Q: Here is an antibody Fv designed against the BQ5605_C020g09070 protein.

Target: MLDETDLQQLLSGIEPLLDDVIYTFGTIPLDSPIPPGCIGTFDEREGRTLILPLEIAKTPPALTDVKWAGEWAEITLQIHSSLEAVGFIAAIATTLGIEGISANVMSGFYHDHVFVQWGRRDDAITVIRGFAKKE

Starting design: VH: QVQLQESGPGLVAPSQSLSITCTVSGFSLTDHLMNWVRQPPGKGLEWLGMIRTILSPVYNSALKSRLSISKDNSKSQVFLKMNSLHTDDTARYYCARGETDGMDYWGQGTTVTVSS VL: DIVLTQSPASLSASVGETVTITCRASGNVDGFLAWYQQKQGKSPQLLVYYANELADGVPSRFSGSGSGTQYSLKINSLQPDDFGSYYCQHYFSPLWTFGGGTKLEIK

In silico complex, binder last:
Amino acid sequence: MLDETDLQQLLSGIEPLLDDVIYTFGTIPLDSPIPPGCIGTFDEREGRTLILPLEIAKTPPALTDVKWAGEWAEITLQIHSSLEAVGFIAAIATTLGIEGISANVMSGFYHDHVFVQWGRRDDAITVIRGFAKKE
Amino acid sequence: QVQLQESGPGLVAPSQSLSITCTVSGFSLTDHLMNWVRQPPGKGLEWLGMIRTILSPVYNSALKSRLSISKDNSKSQVFLKMNSLHTDDTARYYCARGETDGMDYWGQGTTVTVSS
Amino acid sequence: DIVLTQSPASLSASVGETVTITCRASGNVDGFLAWYQQKQGKSPQLLVYYANELADGVPSRFSGSGSGTQYSLKINSLQPDDFGSYYCQHYFSPLWTFGGGTKLEIK
């Protein structure tokens, strides 16, 4: 478990970057080619999850047979990710949850990313910046 | 066990201010969003605003210059204040608990009549 | 602000009938839509959230559907207790709005 001082130092260094692209999530068969412009995938028993700009998902030749789920904003945390910093993402996700903000968390190699419902993106930025303003 | 109860002035003159208190029990105001909704006689529901846990309040765009929502977590009370009342502000006023799953608990409402 | 337009404004139906009420949003609400029932003289009660999730204790004859800007509430096999007013409400963004309501009356 993180020392309180280590966690506070990590949280105080957060500077969220809000991407101006609307993203969506979808699924395709595991043997299907990954569409151009896809920024992430995750293979599940039922199919391959895609994260894709909404504009591309709806552009012909469209992935018309794909079930696209929601409109999401990507927020990138500008500090380097630590996969061993267990409390970091939990603190952010918990606070977003208290404010009723739906979020999907992605801990990348370099940075942590949070996908939030598009309509709540400015609220999410405010929540995350609240961590940076510790004392 | 969750309960919400509104308490207001009943009758108020035009141009004066309205103050309504919502007293809650069965949950903590630090864990839940709280909403104000009104319903003029014979008309539909109108959302007035919400007070949030750590984010600032949000107000109905048409009314925000006249509205103020505040709370006292230790007393389990939420307050609605509305200035510069008109007769059109005559309505039943409700408080309601909200989160990601809609407004799941509502008070019984309190009727406010704005009349000379 | 996202405006919600409900249709119809009023509806007459008999016990046992199936009815559908619609809610159209002026902008995408992405499934962040709730339905409320209000019986005469009572406070509203949550029926559906997230477009299609039934609130606790709501009978399965109620169902919600829709996506994007188009949503519906369906009531199968109307019971006497189902008559009253119905409202949609979005919570996609911080400024919430209600639809104008639909009054469901016994024929």
């Amino acid at each position: 478990m993180l020392d309180e001082t280590d966690l506070q130092q990590l949280l105080s260094g957060i500077e969220p970057l809000l991407d101006d692209v609307i993203y969506t999530f979808g699924t395709i068969p595991l043997d299907s080619p990954i569409p151009p412009g896809c920024i992430g995938t995750f293979d599940e028993r039922e199919g391959r999850t895609l994260i894709l700009p909404l504009e591309i998902a709806k552009t012909p030749p469209a992935l018309t047979d794909v079930k696209w789920a929601g409109e999401w904003a990507e927020i990138t945390l500008q500090i380097h990710s630590s996969l061993e910093a267990v409390g970091f993402i939990a603190a952010i996700a918990t606070t977003l949850g208290i404010e009723g903000i739906s979020a999907n968390v992605m801990s990348g190699f370099y940075h942590d990313h949070v996908f939030v419902q598009w309509g709540r993106r400015d609220d999410a930025i405010t929540v995350i910046r609240g961590f940076a303003k510790k004392e | 066990q969750v309960q919400l109860q509104e308490s207001g002035p009943g009758l108020v003159a035009p141009s004066q201010s309205l103050s309504i208190t919502c007293t809650v029990s069965g949950f903590s105001l630090t864990d839940h969003l709280m909403n104000w909704v009104r319903q003029p006689p014979g008309k539909g529901l109108e959302w007035l605003g919400m007070i949030r846990t750590i984010l600032s309040p949000v107000y109905n765009s048409a009314l925000k210059s006249r509205l103020s929502i505040s709370k006292d977590n230790s007393k389990s009370q939420v307050f609605l204040k509305m200035n510069s009342l008109h007769t059109d502000d005559t309505a039943r006023y409700y408080c309601a608990r909200g989160e990601t799953d809609g407004m799941d608990y509502w008070g019984q409402g309190t009727t406010v009549t704005v009349s000379s | 602000d996202i405006v919600l337009t409900q249709s119809p404004a009023s509806l007459s139906a008999s016990v046992g009938e199936t009815v559908t009420i619609t809610c159209r949003a002026s902008g995408n609400v992405d499934g962040f839509l709730a339905w409320y029932q209000q019986k005469q003289g009572k406070s509203p009660q949550l029926l559906v959230y997230y477009a299609n999730e039934l609130a606790d204790g709501v009978p399965s004859r109620f169902s919600g559907s829709g996506s994007g800007t188009q949503y519906s509430l369906k009531i199968n096999s109307l019971q006497p207790d189902d008559f009253g007013s119905y409202y949609c409400q979005h919570y996609f963004s911080p400024l919430w709005t209600f639809g104008g309501g639909t009054k469901l009356e016994i024929k």

How does it sit?

A: The structures and binding effects described here are model predictions, not experimental findings. Numbering is sequential along each chain; H: and L: mark the binder's heavy and light chains, and target residues have no prefix.

CDR-H2, from H:R52 to H:L55, lies against helical residues including I98, E99 and D123, while H:T100 in CDR-H3 rests on G100. CDR-L1 meets loop residues G70 and E71 and strand residue Q117. CDR-L3 covers the loop from W118 to R120.

Q: H:I54 lies against E99 and forms a backbone hydrogen bond to it, while L:S93 touches G119. Would H:I54T/L:S93G make the binder better?

A: Probably not; predicted binding is far worse, with no reliable placement on the target. Threonine offers less hydrophobic surface and glycine could loosen CDR-L3, but their effects cannot be separated.

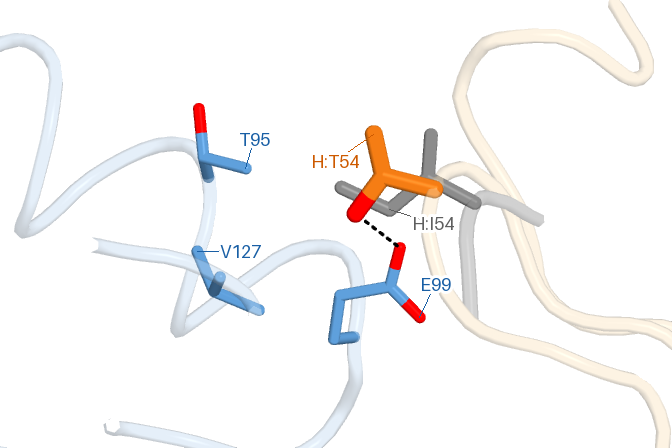
H:I54T near T95, E99 and V127, with the old side chain gray, the new one orange and target residues blue. Only one of the repeated predictions is pictured each time, with dashes for its possible hydrogen bonds; the text counts only contacts that most of the models share.

Q: L:F32, in CDR-L1, rests against Q117. Is L:F32L harmful or helpful to the complex?

A: Very harmful, by the prediction, and the binding position becomes uncertain. Leucine is still hydrophobic, so the flat aromatic face may be what suits Q117.

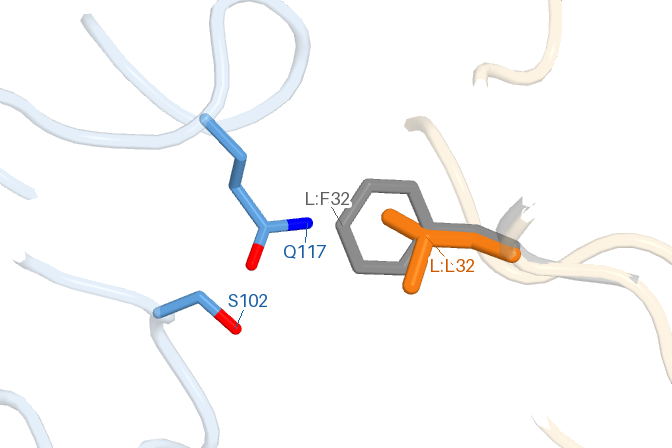
L:F32L laid onto the earlier pose, beside S102 and Q117.

Q: H:T30, in CDR-H1, only grazes I98. Does H:T30W weaken or strengthen the association?

A: It is expected to weaken it greatly, and no dependable pose emerges. So faint a contact does not explain the loss; the bulky indole might disturb the neighbouring loops.

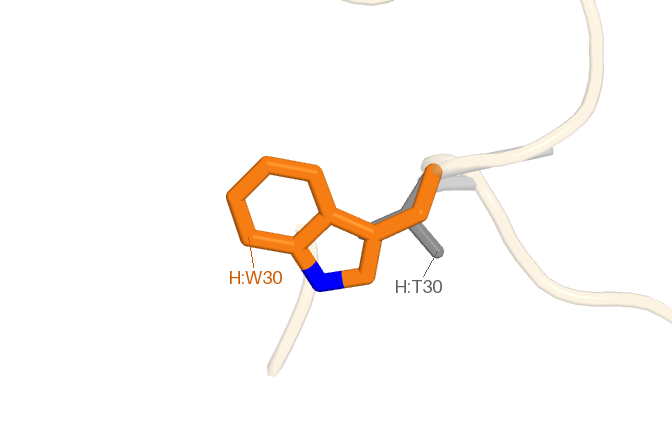
H:T30W laid onto the earlier pose, with no target residue close enough to be drawn.

Q: H:L33, also in CDR-H1, just brushes E99. What would you expect H:L33I to do to binding strength, if anything?

A: Probably nothing; the prediction is about the same. Isoleucine sits more fully against E99, apparently to no advantage, and the edit is not kept.

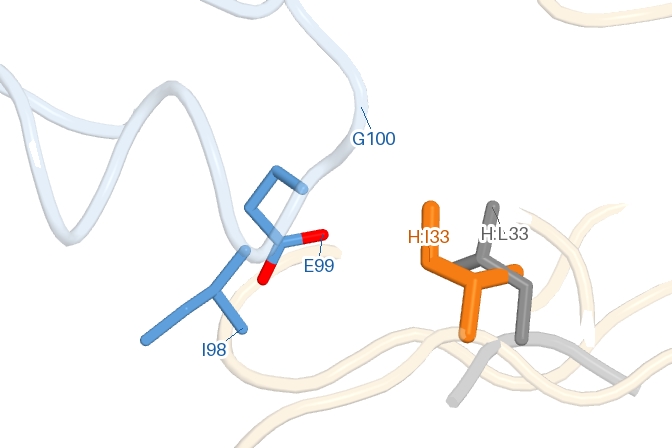
H:L33I beside I98, E99 and G100.

Q: Back at the ring against Q117, what is your verdict on L:F32S: a help, a hindrance, or neither?

A: A large predicted hindrance, with no trustworthy placement. A small polar serine probably cannot supply the surface that the ring gives Q117.

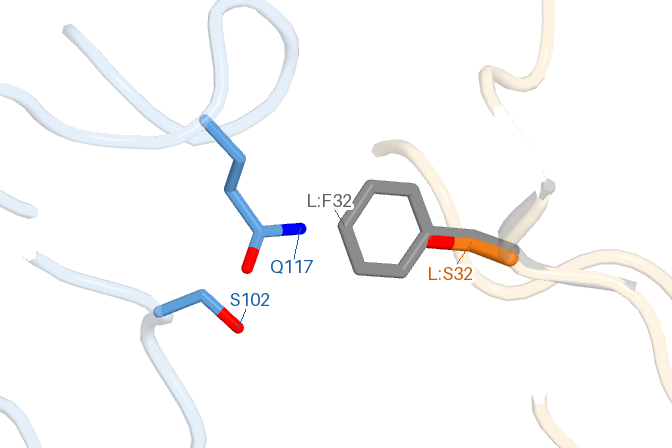
L:F32S overlaid on the earlier pose, near S102 and Q117.

Q: H:R52 forms a salt bridge with D123 but lies near the similarly charged R120. L:Y50, in CDR-L2, skims S102. Would H:R52N/L:Y50S bind better or worse than the best design so far?

A: Far worse in the model, which cannot settle on a pose. Losing the salt bridge may outweigh any relief from repulsion, though removing the tyrosine ring could also be responsible.

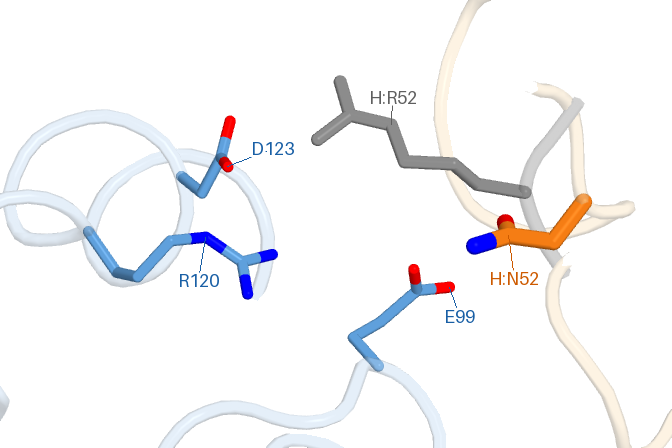
H:R52N overlaid on the earlier pose, with E99, R120 and D123.

Q: L:F92, in CDR-L3, lies against W118 and G119. Would L:F92Q make the binder better?

A: Probably not; predicted binding looks unchanged. The packing gives way to a backbone hydrogen bond with Q117, which may compensate. The ring seems dispensable here, but the starting design stays.

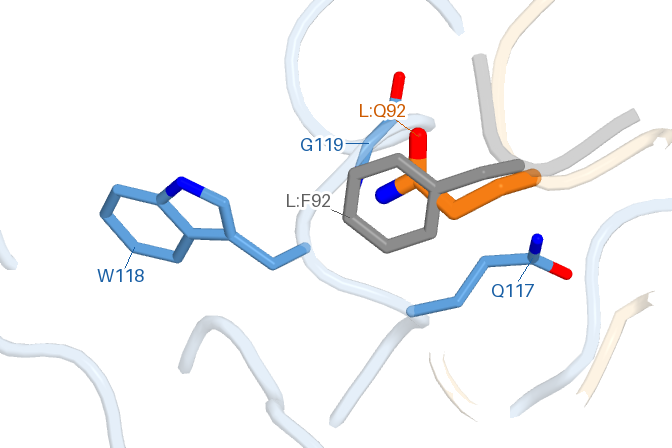
L:F92Q beside Q117, W118 and G119.

Q: L:D30, in CDR-L1, sits against G70 and E71 and hydrogen-bonds to the E71 backbone. Is L:D30Y harmful or helpful?

A: Harmful, with a large computed loss and no clear binding position. A short carboxylate is well suited to accepting a backbone hydrogen bond, and the much larger tyrosine probably cannot reproduce that fit.

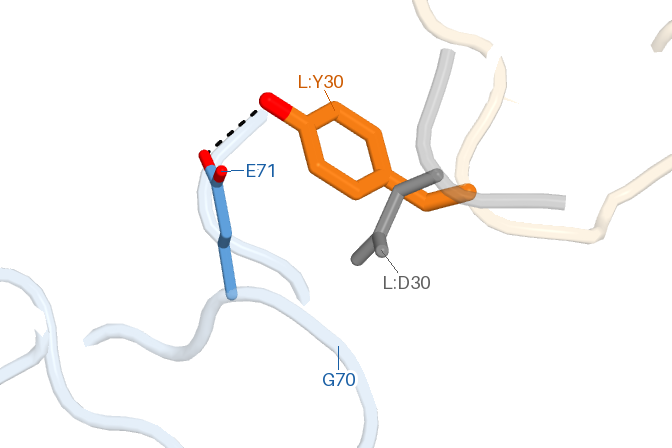
L:D30Y beside G70 and E71.

Q: L:S93 touches G119. Does L:S93R weaken or strengthen the association?

A: It weakens it, according to the prediction. Arginine still touches G119, so the contacts do not explain the decline. Bringing positive charge near R120 is one possible cause.

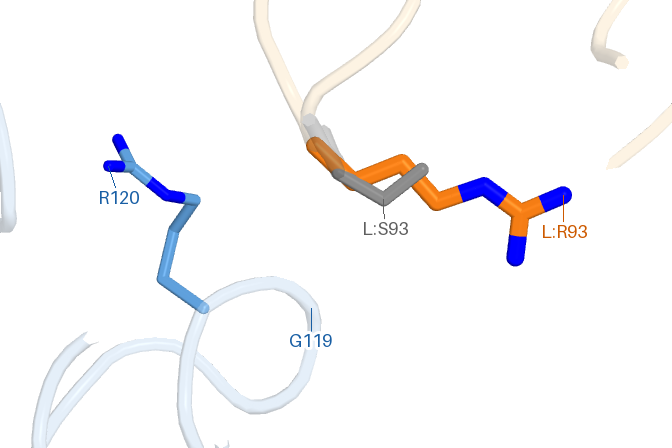
L:S93R with G119 and R120.

Q: H:L55 nestles among E99, D123, T126 and V127, with a backbone hydrogen bond to E99. What would you expect H:L55N to do to binding?

A: Probably weaken it severely, and the model offers no convincing pose. Asparagine is similar in size but polar, which suggests that this spot between helices needs hydrophobic packing.

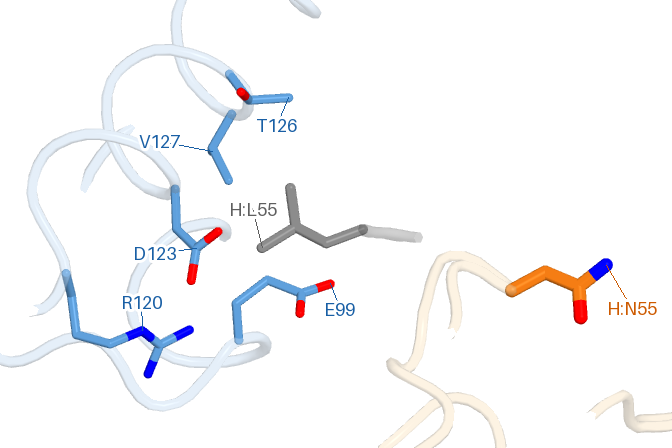
H:L55N laid onto the earlier pose, among E99, R120, D123, T126 and V127.

Q: Next door, H:I54 has its packing and backbone hydrogen bond with E99. Is H:I54L a help, a hindrance, or neither?

A: Neither, really, as modelled. Leucine keeps the hydrogen bond and leans on T95 instead, seemingly an even trade. The starting design remains the best design so far.

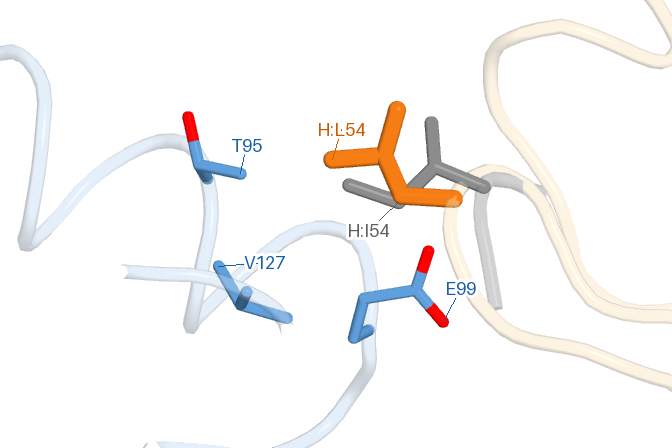
H:I54L near T95, E99 and V127.

Q: L:F32 rests on Q117, and L:Y50 lightly touches S102. Would the candidate L:F32M/L:Y50W bind better or worse than the best design so far?

A: It is predicted to bind far worse, and its placement is unresolved. That fits a need for the ring at L:F32, although the larger tryptophan may contribute too.

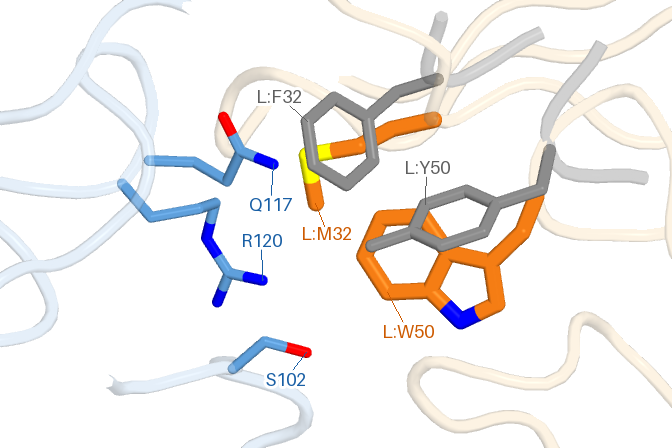
L:F32M/L:Y50W with S102, Q117 and R120.

Q: H:L55 fits among E99, D123, T126 and V127. Would H:L55Y make the binder better?

A: Probably not; it looks far worse in the prediction, with no reliable contacts to read. Tyrosine may be too bulky. Taken with asparagine, this suggests that both leucine's size and its nonpolar character matter.

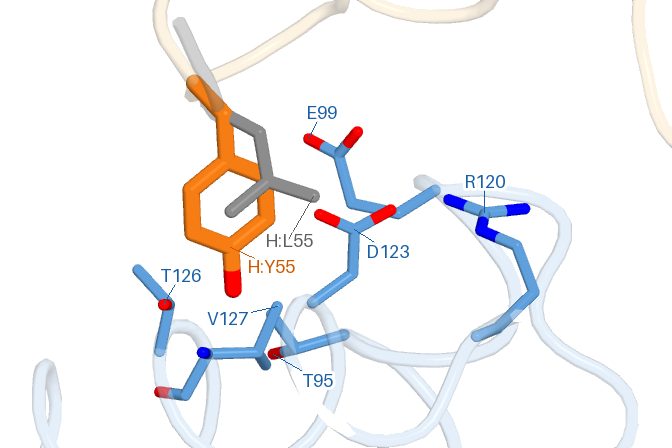
H:L55Y overlaid on the earlier pose, among T95, E99, R120, D123, T126 and V127.

Q: L:D30 touches G70 and bonds to the E71 backbone, while L:F92 covers W118 and G119. Is L:D30E/L:F92I harmful or helpful?

A: Very harmful in the model, leaving the pose in doubt. Glutamate keeps the charge but may overshoot the hydrogen bond, and branched isoleucine may fit CDR-L3 poorly. Neither edit can be singled out.

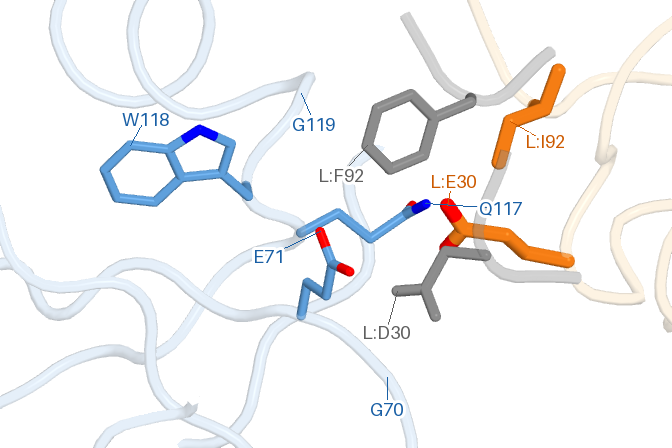
L:D30E/L:F92I with G70, E71, Q117, W118 and G119.

Q: H:T53, in CDR-H2, lies against I98 and hydrogen-bonds to E99. Does H:T53V weaken or strengthen the association?

A: It is predicted to strengthen it, and this candidate becomes the best design so far. Valine still meets I98 and has a backbone hydrogen bond to E99. Swapping a hydroxyl for a methyl preserves the shape and probably gives I98 a more compatible, nonpolar neighbour.

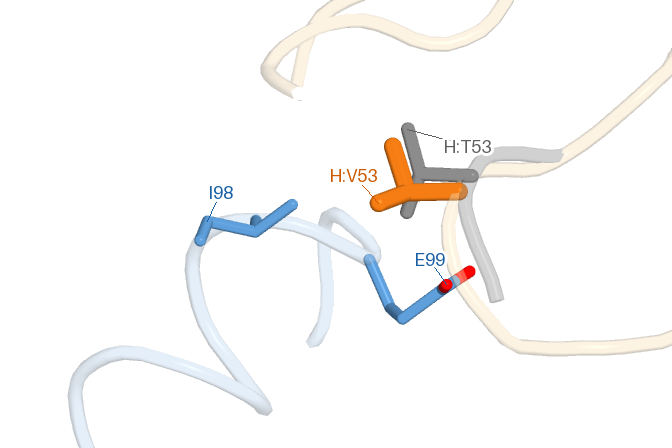
H:T53V beside I98 and E99.

Q: With H:T53V in place, L:F32 touches S102 and Q117, and L:F92 touches G119. Would adding L:F32Y/L:F92Y give better or worse binding than the best design so far?

A: Better, by the prediction, so both edits are kept. L:Y32 rests on Q117, no longer on S102, and L:Y92 stays against G119. The hydroxyls may suit this fairly polar surface, but neither shows a hydrogen bond to the target. The contacts leave the gain unexplained, and neither edit can take the credit alone.

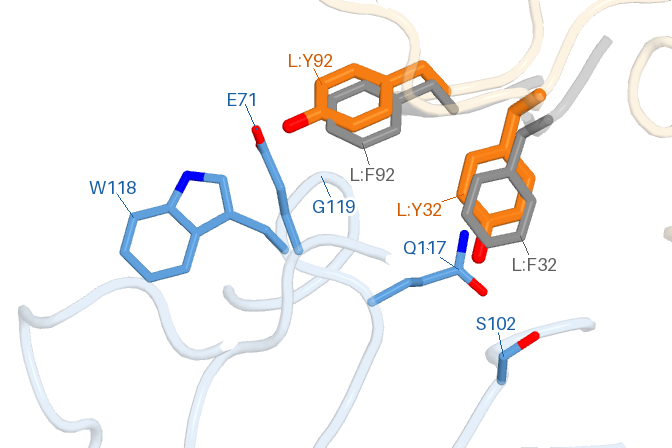
L:F32Y/L:F92Y with E71, S102, Q117, W118 and G119.

Q: Which design is best overall?

A: The one carrying H:T53V/L:F32Y/L:F92Y. It is predicted to bind far better than the starting design, with moderate confidence in its modelled interface.

Final design: VH: QVQLQESGPGLVAPSQSLSITCTVSGFSLTDHLMNWVRQPPGKGLEWLGMIRVILSPVYNSALKSRLSISKDNSKSQVFLKMNSLHTDDTARYYCARGETDGMDYWGQGTTVTVSS VL: DIVLTQSPASLSASVGETVTITCRASGNVDGYLAWYQQKQGKSPQLLVYYANELADGVPSRFSGSGSGTQYSLKINSLQPDDFGSYYCQHYYSPLWTFGGGTKLEIK

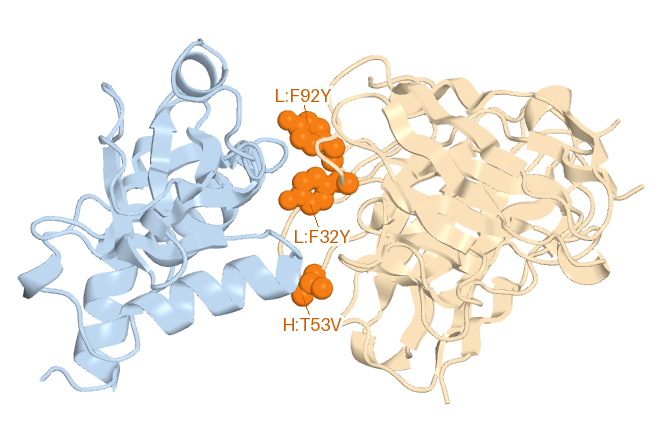
The whole final complex, with the target pale blue, the binder pale orange and side chains that differ from the start as orange spheres.

Q: What does this target want from a binder?

A: Against the helices, the predictions favor aliphatic side chains in CDR-H2, with backbone hydrogen bonds to E99: H:V53 beside I98, isoleucine or leucine at H:54, and H:L55 reaching T126 and V127. H:R52 and its salt bridge to D123 seem worth keeping, though that evidence comes from a paired edit.

On the light chain, they favor the short L:D30 at the E71 backbone, an aromatic ring at L:32 against Q117, and the small L:S93 beside G119. Position L:92 is more tolerant, accepting glutamine, and tyrosines at L:32 and L:92 together fare best.

They disfavor removing the ring at L:32, a polar or bulky replacement for H:L55, large aromatics at H:30 or L:30, and arginine at L:93. The predicted gains come from edits that keep a side chain's shape while adjusting its polarity.